# Fitting a nanobody to a YecA family protein

How does a binder grip a surface that is part oily, part charged and part bare backbone? That is the problem at this site on a YecA family protein from Roseobacteraceae, where nonpolar helix side chains lie beside a short, acidic strand. Covering nonpolar surface is generally favorable, but each polar group taken out of water needs a new partner.

The target sequence is: MDQSDQELDRLNALLHALPAENMPMALSELDGYIVGVLACPEMIPPSEWLPQVWGETGEAEFPDQQSAEETVGAVMAHYNSVVEAITGSLWVEPIY

The starting binder is a 112-residue nanobody: EVQLVESGGGLVQAGGSLRLSCVASGITIDDDSLAWYRQPPGNERDWVATIWGKLIMYADSVKGRFTVSRDNAKNTLYLQMNSLEPEDTATYYCWDRDYDIWGQGTLVTVSS

In silico complex, binder last:
Amino acid sequence: MDQSDQELDRLNALLHALPAENMPMALSELDGYIVGVLACPEMIPPSEWLPQVWGETGEAEFPDQQSAEETVGAVMAHYNSVVEAITGSLWVEPIY
Amino acid sequence: EVQLVESGGGLVQAGGSLRLSCVASGITIDDDSLAWYRQPPGNERDWVATIWGKLIMYADSVKGRFTVSRDNAKNTLYLQMNSLEPEDTATYYCWDRDYDIWGQGTLVTVSS
């Protein structure tokens, strides 16, 4: 299993650990959400789009700071990887 | 000069409520990542809550009892503390992550 698969498995586990009553996003929903954020003509900063990942209230609870930062960091790393995939796929693929 | 100043601490009975304020000067906190921490007597500083735009995260220990909020017009971060317990006794600090600046702290004492 390469590193990107391990990162996705970890992100999926972190999302599933969020309180289900808040209806947080599953990994597949997060993917579509990130694509939608990136398609917006105006830049939407992480401070505005991140809350919906936690659920309808935009609030989340964590046992400690490390857990909170790990979860935010995993979502942000995934966001960055989606950005790279979209831009890299469009511009690095040979046309000839 | 850039400062964060906490206020609103004091002595309160268990089950009571208290509202802490953190007023920023010299900077605008509008989009900053802001946090509350607390340091119980003789212990390390513990994270309580973070607010970053609309993103809000809490420590499990304060779940459902504490609410963090921000008033950008007043350049102020708030912590509403309800159902206080003696274990909530601590010096409470605000922190602006973007500038890496701490306030001086405000003492909260919860008596049984």
């Amino acid at each position: 299993m390469d590193q990107s698969d391990q990162e996705l498995d970890r992100l999926n586990a972190l999302l599933h650990a969020l309180p289900a009553e808040n209806m947080p996003m599953a990994l597949s929903e997060l993917d579509g959400y990130i694509v939608g954020v990136l398609a917006c003509p105006e830049m939407i900063p992480p401070s505005e789009w991140l809350p919906q990942v936690w659920g309808e209230t935009g609030e989340a609870e964590f046992p400690d700071q490390q857990s909170a930062e790990e979860t935010v960091g995993a979502v942000m790393a995934h966001y960055n990887s989606v950005v790279e995939a979209i831009t890299g796929s469009l511009w690095v693929e040979p046309i000839y | 000069e850039v400062q964060l100043v906490e206020s609103g601490g004091g002595l309160v009975q268990a089950g009571g409520s208290l509202r802490l304020s953190c007023v920023a000067s010299g900077i605008t906190i509008d989009d900053d990542s802001l946090a509350w921490y607390r340091q119980p007597p003789g212990n390390e500083r513990d994270w309580v809550a973070t607010i970053w735009g609309k993103l809000i995260m809490y420590a499990d220990s304060v779940k459902g009892r504490f609410t963090v909020s921000r008033d950008n017009a007043k350049n102020t971060l708030y912590l509403q503390m309800n159902s206080l317990e003696p274990e909530d006794t601590a010096t409470y600090y605000c922190w602006d992550r973007d500038y890496d600046i701490w306030g001086q702290g405000t003492l909260v004492t919860v008596s049984s």

Residues are numbered sequentially along each chain, not by an antibody scheme. All structures and binding outcomes here are computed estimates, and none has been measured.

In the starting model, the binder's second complementarity-determining region, CDR2, makes much of the contact, joined by nearby framework residues. Each candidate is made from the running best and compared with it.

1. How does Ile56→Trp in CDR2 rate as a change to predicted binding? Result: most likely very harmful. The binder's Ile56 rests against target Glu59, and its backbone hydrogen-bonds to that of target Ala60. With tryptophan, no reliable bound arrangement emerges, perhaps because a broad, rigid ring sits poorly where the backbones must meet.

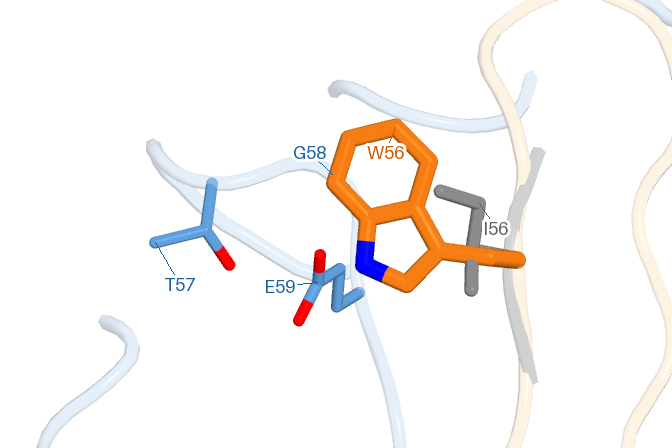
Ile56→Trp is overlaid on the earlier pose, with the old side chain gray, the new one orange, and target Thr57, Gly58 and Glu59 blue. In every panel, a dashed line is a polar contact in that particular model; the text counts only contacts that most of the models share.

2. Would you expect Leu55→Phe in CDR2 to help the binder engage the target? Result: no, it should hinder engagement severely. The binder's Leu55 nestles against a nonpolar patch formed by target Leu50, Pro51 and Trp54. Phenylalanine is also oily, yet this candidate cannot be placed with confidence, which suggests that shape matters here too.

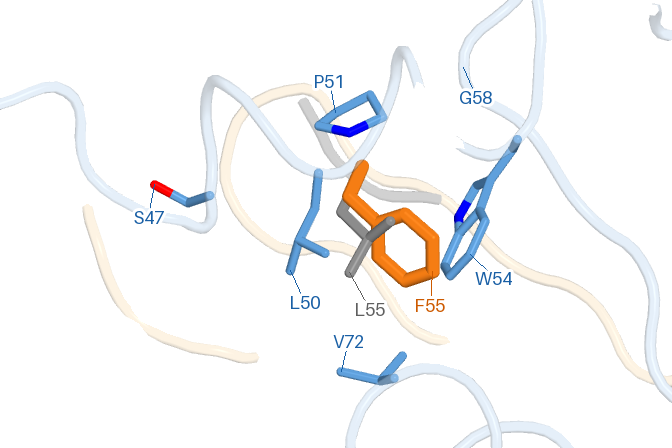
Leu55→Phe is overlaid on the earlier pose beside target Leu50, Pro51 and Trp54.

3. After Gly53→Pro in CDR2, is the binder predicted to attach better? Result: no, it is expected to attach far less well. The binder's Gly53 only grazes target Ser47, so its contacts do not explain why the modelled complex becomes uncertain. Proline may forbid a loop shape that flexible glycine allows.

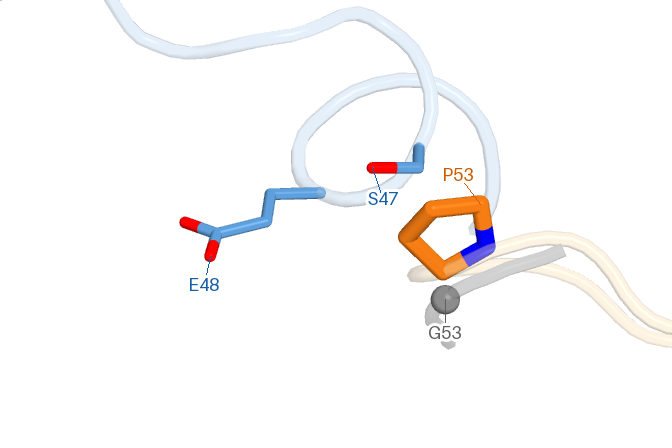
Gly53→Pro is overlaid on the earlier pose near target Ser47 and Glu48.

4. How does Ile56→Arg rate as a change to predicted binding? Result: beneficial, most likely. Arginine keeps isoleucine's contacts with target Glu59 and Ala60, adds a salt bridge to Glu59, and hydrogen-bonds to the backbone of target Thr57. Its own backbone now also pairs with target Gly58. Elsewhere, binder Met57 reaches target Trp54 and binder Arg97 forms a salt bridge with target Glu69, while binder Lys54 loses its backbone bond to target Ser47. A flexible, positive side chain plausibly suits this acidic strand, and the candidate becomes the running best.

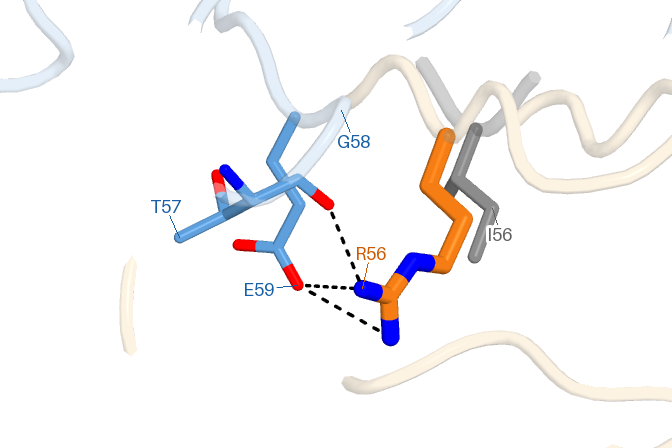
Ile56→Arg is shown with target Thr57, Gly58 and Glu59.

5. Would you expect Leu55→Trp to help engagement? Result: no, it should be a major hindrance. In the running best, Leu55 lies against target Pro51 and Trp54. The tryptophan version finds no dependable placement, probably because its fused rings are too bulky for that patch.

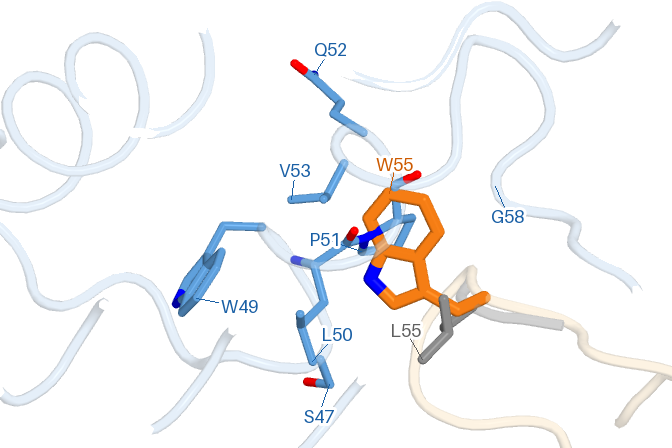
Leu55→Trp is overlaid on the earlier pose near target Trp49, Leu50 and Pro51.

6. With Arg56 now in the binder, is Leu55→Phe predicted to improve attachment? Result: no, modelled attachment is much poorer. Leucine's fit against target Pro51 and Trp54 again gives way to an uncertain complex. The same outcome beside different neighbors suggests that the trouble is the ring itself.

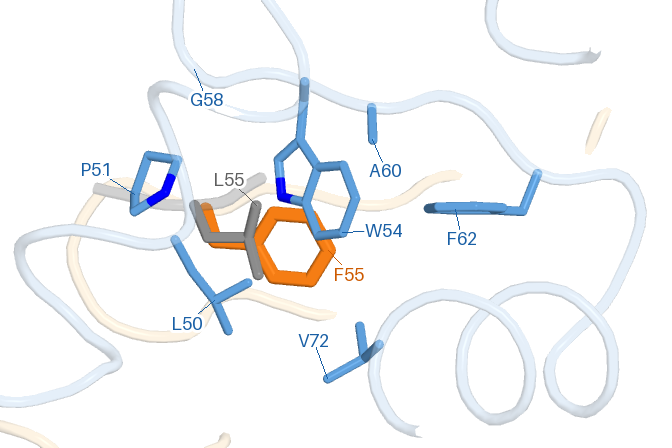
Leu55→Phe is shown with target Leu50, Pro51, Trp54 and Val72.

7. How does Trp52→Ser in CDR2 rate for predicted binding? Result: very harmful, most likely. The binder's Trp52 spreads across target Pro46, Ser47 and Leu50, and with serine there is no convincing bound model. A small polar group presumably cannot replace the broad face that tryptophan lays on this helix.

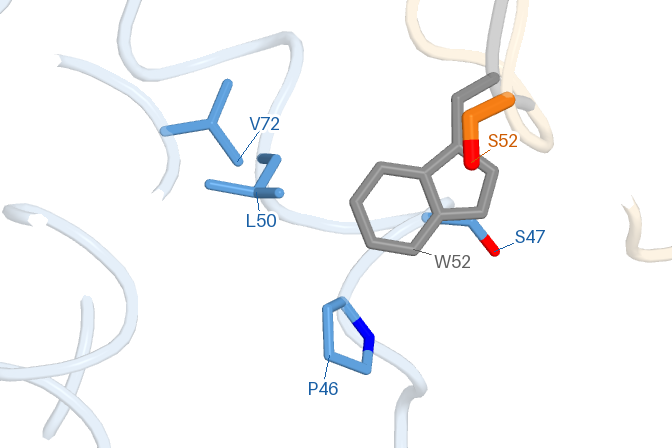
Trp52→Ser is shown with target Pro46, Ser47 and Leu50.

8. Would you expect Lys54→Gly/Ala59→Val, both in CDR2, to help engagement? Result: no, the pair should hinder it greatly. Beforehand, binder Lys54 leans on target Pro51 and binder Ala59 just brushes target Phe62. Afterward, the binder's position is unresolved. Glycine removes a contacting side chain and may loosen the loop, but neither replacement is tested alone.

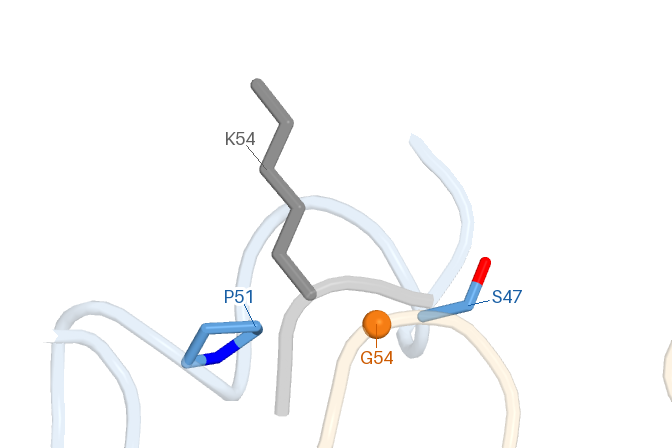
Lys54→Gly is shown with target Ser47 and Pro51.

9. After Tyr58→Met in CDR2, is the binder predicted to attach better? Result: no, it should attach about as before. Methionine, like tyrosine, touches target Glu59 and pairs through its backbone with target Ala60 and Phe62. This position seems to work mainly through its main chain, leaving the ring dispensable. The running best keeps Tyr58.

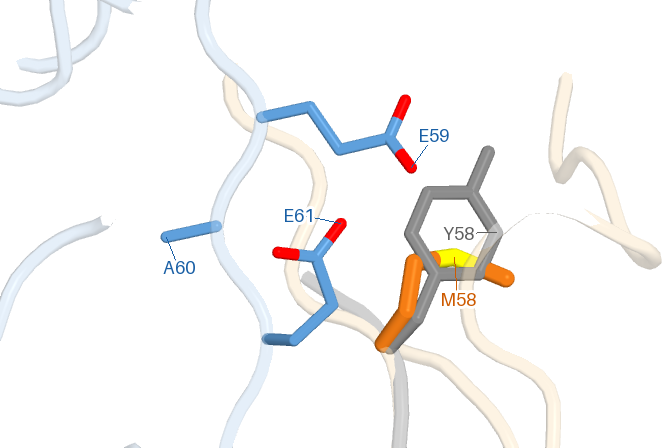
Tyr58→Met is shown with target Glu59, Ala60 and Glu61.

10. How does Ala59→Ile rate as a change to predicted binding? Result: most likely beneficial. Where alanine hardly reaches target Phe62, isoleucine settles against target Asp64. Binder Tyr37 also gains packing with target Gln65, and binder Asp60 gains a hydrogen bond to the backbone of target Phe62, although binder Arg97 loses its salt bridge. The larger side chain probably fills room beside the target loop. Ile59 joins Arg56 in the running best.

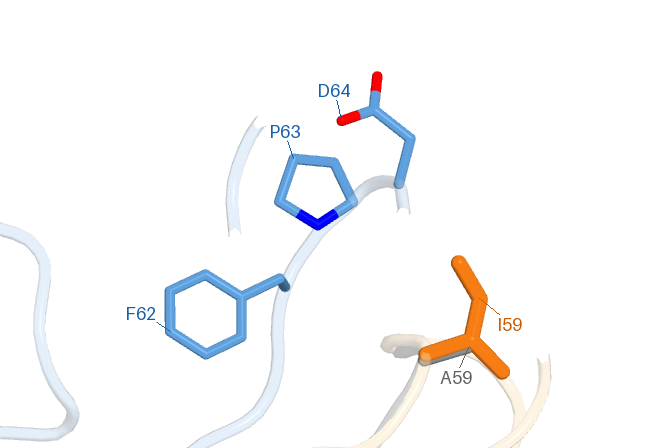
Ala59→Ile is shown with target Phe62, Pro63 and Asp64.

11. Would you expect Arg56→Lys to help engagement? Result: no, predicted engagement seems unaffected. Lysine retains the backbone bonds to target Gly58 and Ala60 and still lies along target Glu59. It lacks arginine's salt bridge and its bond to target Thr57, so neither appears essential. A long, positive side chain with that backbone pairing may be enough. Arg56 stays.

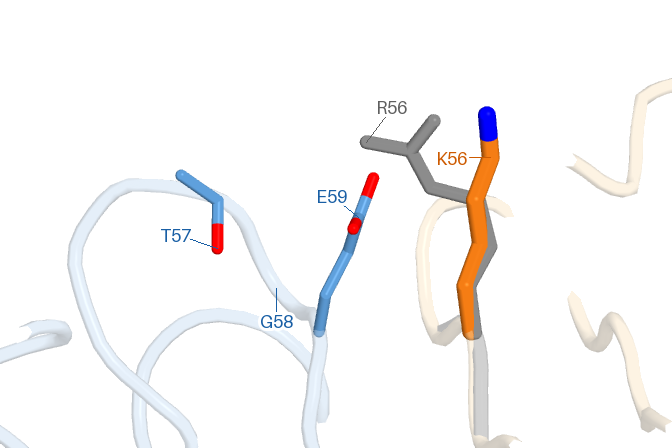
Arg56→Lys is shown with target Thr57, Gly58 and Glu59.

12. After Arg56→Asn/Ile59→Ser, is the binder predicted to attach better? Result: no, it should attach far less well. Asparagine holds on to target Glu59 and Ala60, but gives up the salt bridge and the bonds to target Thr57 and Gly58. Serine leaves target Asp64 and merely skims target Phe62, while binder Tyr37 and Trp47 lose some packing. Both shorter side chains appear to thin the interface, though their shares cannot be separated.

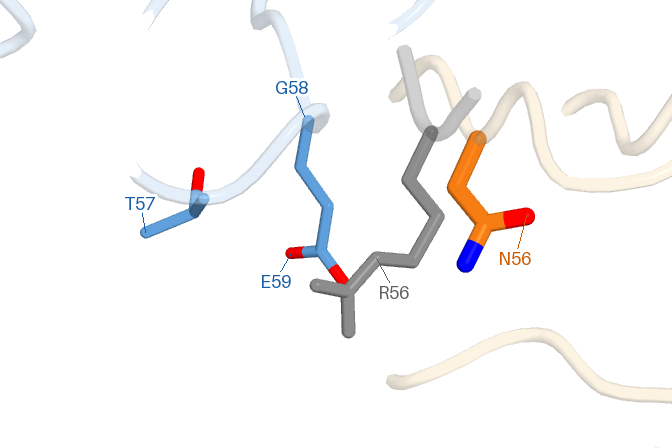
Arg56→Asn is shown with target Thr57, Gly58 and Glu59.

13. How does Leu55→Ile/Arg56→Phe rate for predicted binding? Result: most likely very harmful. No trustworthy complex emerges, so only the old contacts offer clues. Isoleucine branches closer to the backbone than leucine and may fit target Pro51 and Trp54 differently, while phenylalanine puts an uncharged ring beside target Glu59. Either or both could be responsible.

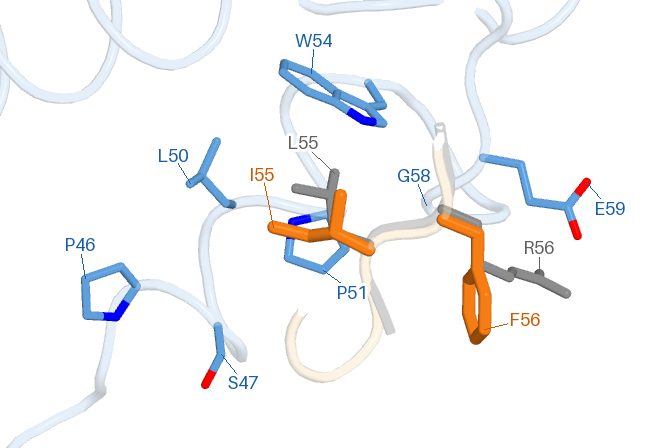
Leu55→Ile/Arg56→Phe is shown with target Leu50, Pro51, Trp54 and Glu59.

14. Would you expect Asp31→Ile, in the binder's CDR1 loop, to help engagement? Result: no, computed engagement seems much the same. Aspartate makes only glancing contact with target Ser47, and isoleucine finds no lasting partner. This position probably lies too near the rim for added nonpolar surface to matter. The running best keeps Asp31.

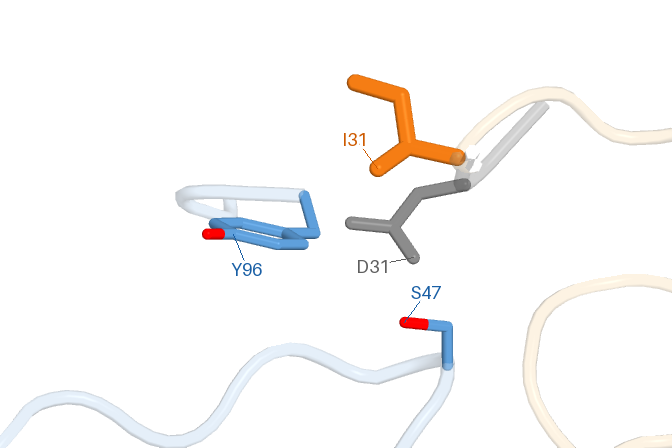
Asp31→Ile is shown with target Ser47 and Tyr96.

15. After Trp52→Phe/Arg56→Gly, is attachment predicted to improve? Result: no, it is expected to be far weaker. The ring covering target Pro46, Ser47 and Leu50 shrinks, and the side chain paired with target Glu59 disappears. Both losses could matter, but the modelled complex is too uncertain to show what remains.

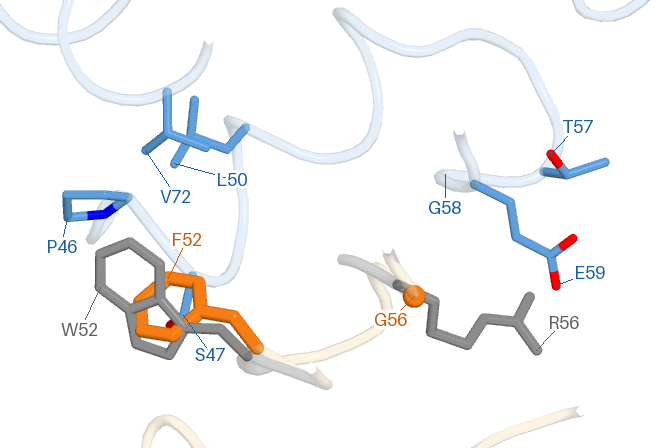
Trp52→Phe/Arg56→Gly is overlaid on the earlier pose near target Pro46, Ser47, Leu50 and Glu59.

16. How does Leu55→Met/Tyr58→Leu rate for predicted binding? Result: beneficial, most likely. Binder Met55 touches target Leu50 as well as Pro51 and Trp54. Binder Leu58 preserves tyrosine's contact with target Glu59 and its backbone bonds to target Ala60 and Phe62, and binder Lys63 gains a salt bridge to target Glu61. Unbranched methionine may mold to the helix in a way that rings cannot, although neither replacement can be credited alone. Both enter the running best.

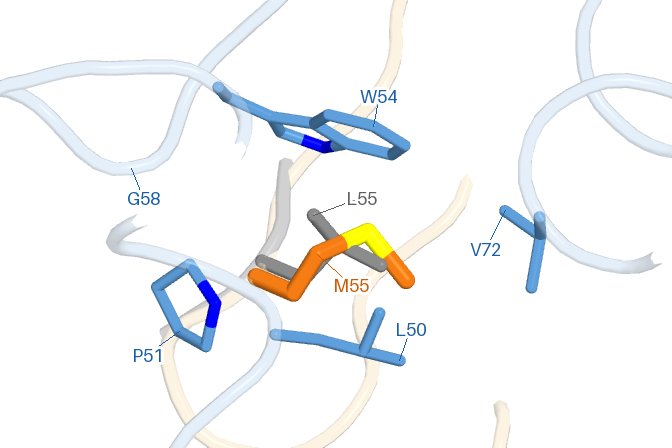
Leu55→Met is shown with target Leu50, Pro51 and Trp54.

17. Would you expect Met57→Phe in CDR2 to help engagement? Result: no, it should hinder engagement badly. Phenylalanine keeps methionine's contacts with target Trp54, Phe62, Ala68 and Val72, and even adds target Ala60. Around it, however, binder Trp47 parts from target Phe62, binder Met55 from target Leu50, and binder Ile59 from target Asp64. The rigid ring may act as a wedge, gaining contact at its neighbors' expense. Met57 stays.

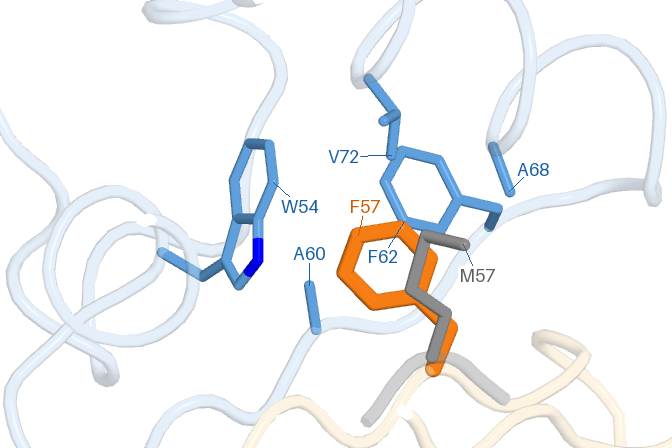
Met57→Phe is shown with target Trp54, Ala60, Phe62, Ala68 and Val72.

The best design overall is candidate 16, which carries Leu55→Met/Ile56→Arg/Tyr58→Leu/Ala59→Ile. Its interface is modelled with confidence, and it is predicted to bind far better than the starting nanobody.

Its sequence is: EVQLVESGGGLVQAGGSLRLSCVASGITIDDDSLAWYRQPPGNERDWVATIWGKMRMLIDSVKGRFTVSRDNAKNTLYLQMNSLEPEDTATYYCWDRDYDIWGQGTLVTVSS

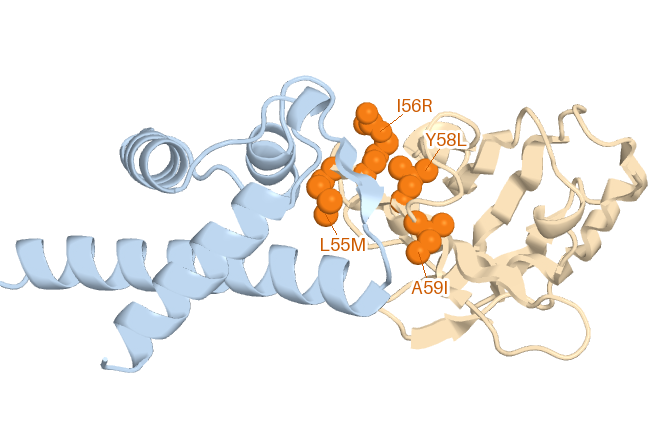
The final complex is shown with the target pale blue, the binder pale orange, and the side chains that differ from the start as orange spheres.

What does this target want from a binder? The predictions favor a CDR2 that pairs with the target's backbone from Gly58 to Phe62, through binder positions 56, 58 and 60. Position 56 does best with a long, positive side chain, arginine or lysine, beside target Glu59. Position 58 is more forgiving, accepting tyrosine, methionine or, alongside Met55, leucine. At position 59, isoleucine is favored over alanine and reaches the target loop at Pro63 and Asp64.

On the target's helices, the predictions favor a broad tryptophan at binder position 52, methionine or leucine at 55, and flexible methionine at 57. The binder's framework completes the modelled interface, with Trp47 against target Phe62 and Ala68, Tyr37 bonded to target Gln65, and Lys63 paired with target Glu21 and Glu61, though none of these positions is varied.

The same predictions argue against aromatic rings at binder positions 55, 56 and 57, serine at 52 and proline at 53. Glycine at 54, isoleucine at 55, glycine or asparagine at 56 and valine or serine at 59 fare poorly too, but are seen only in paired replacements. Above all, the models favor side chains that fill the available space while leaving the backbone pairing and neighboring contacts intact.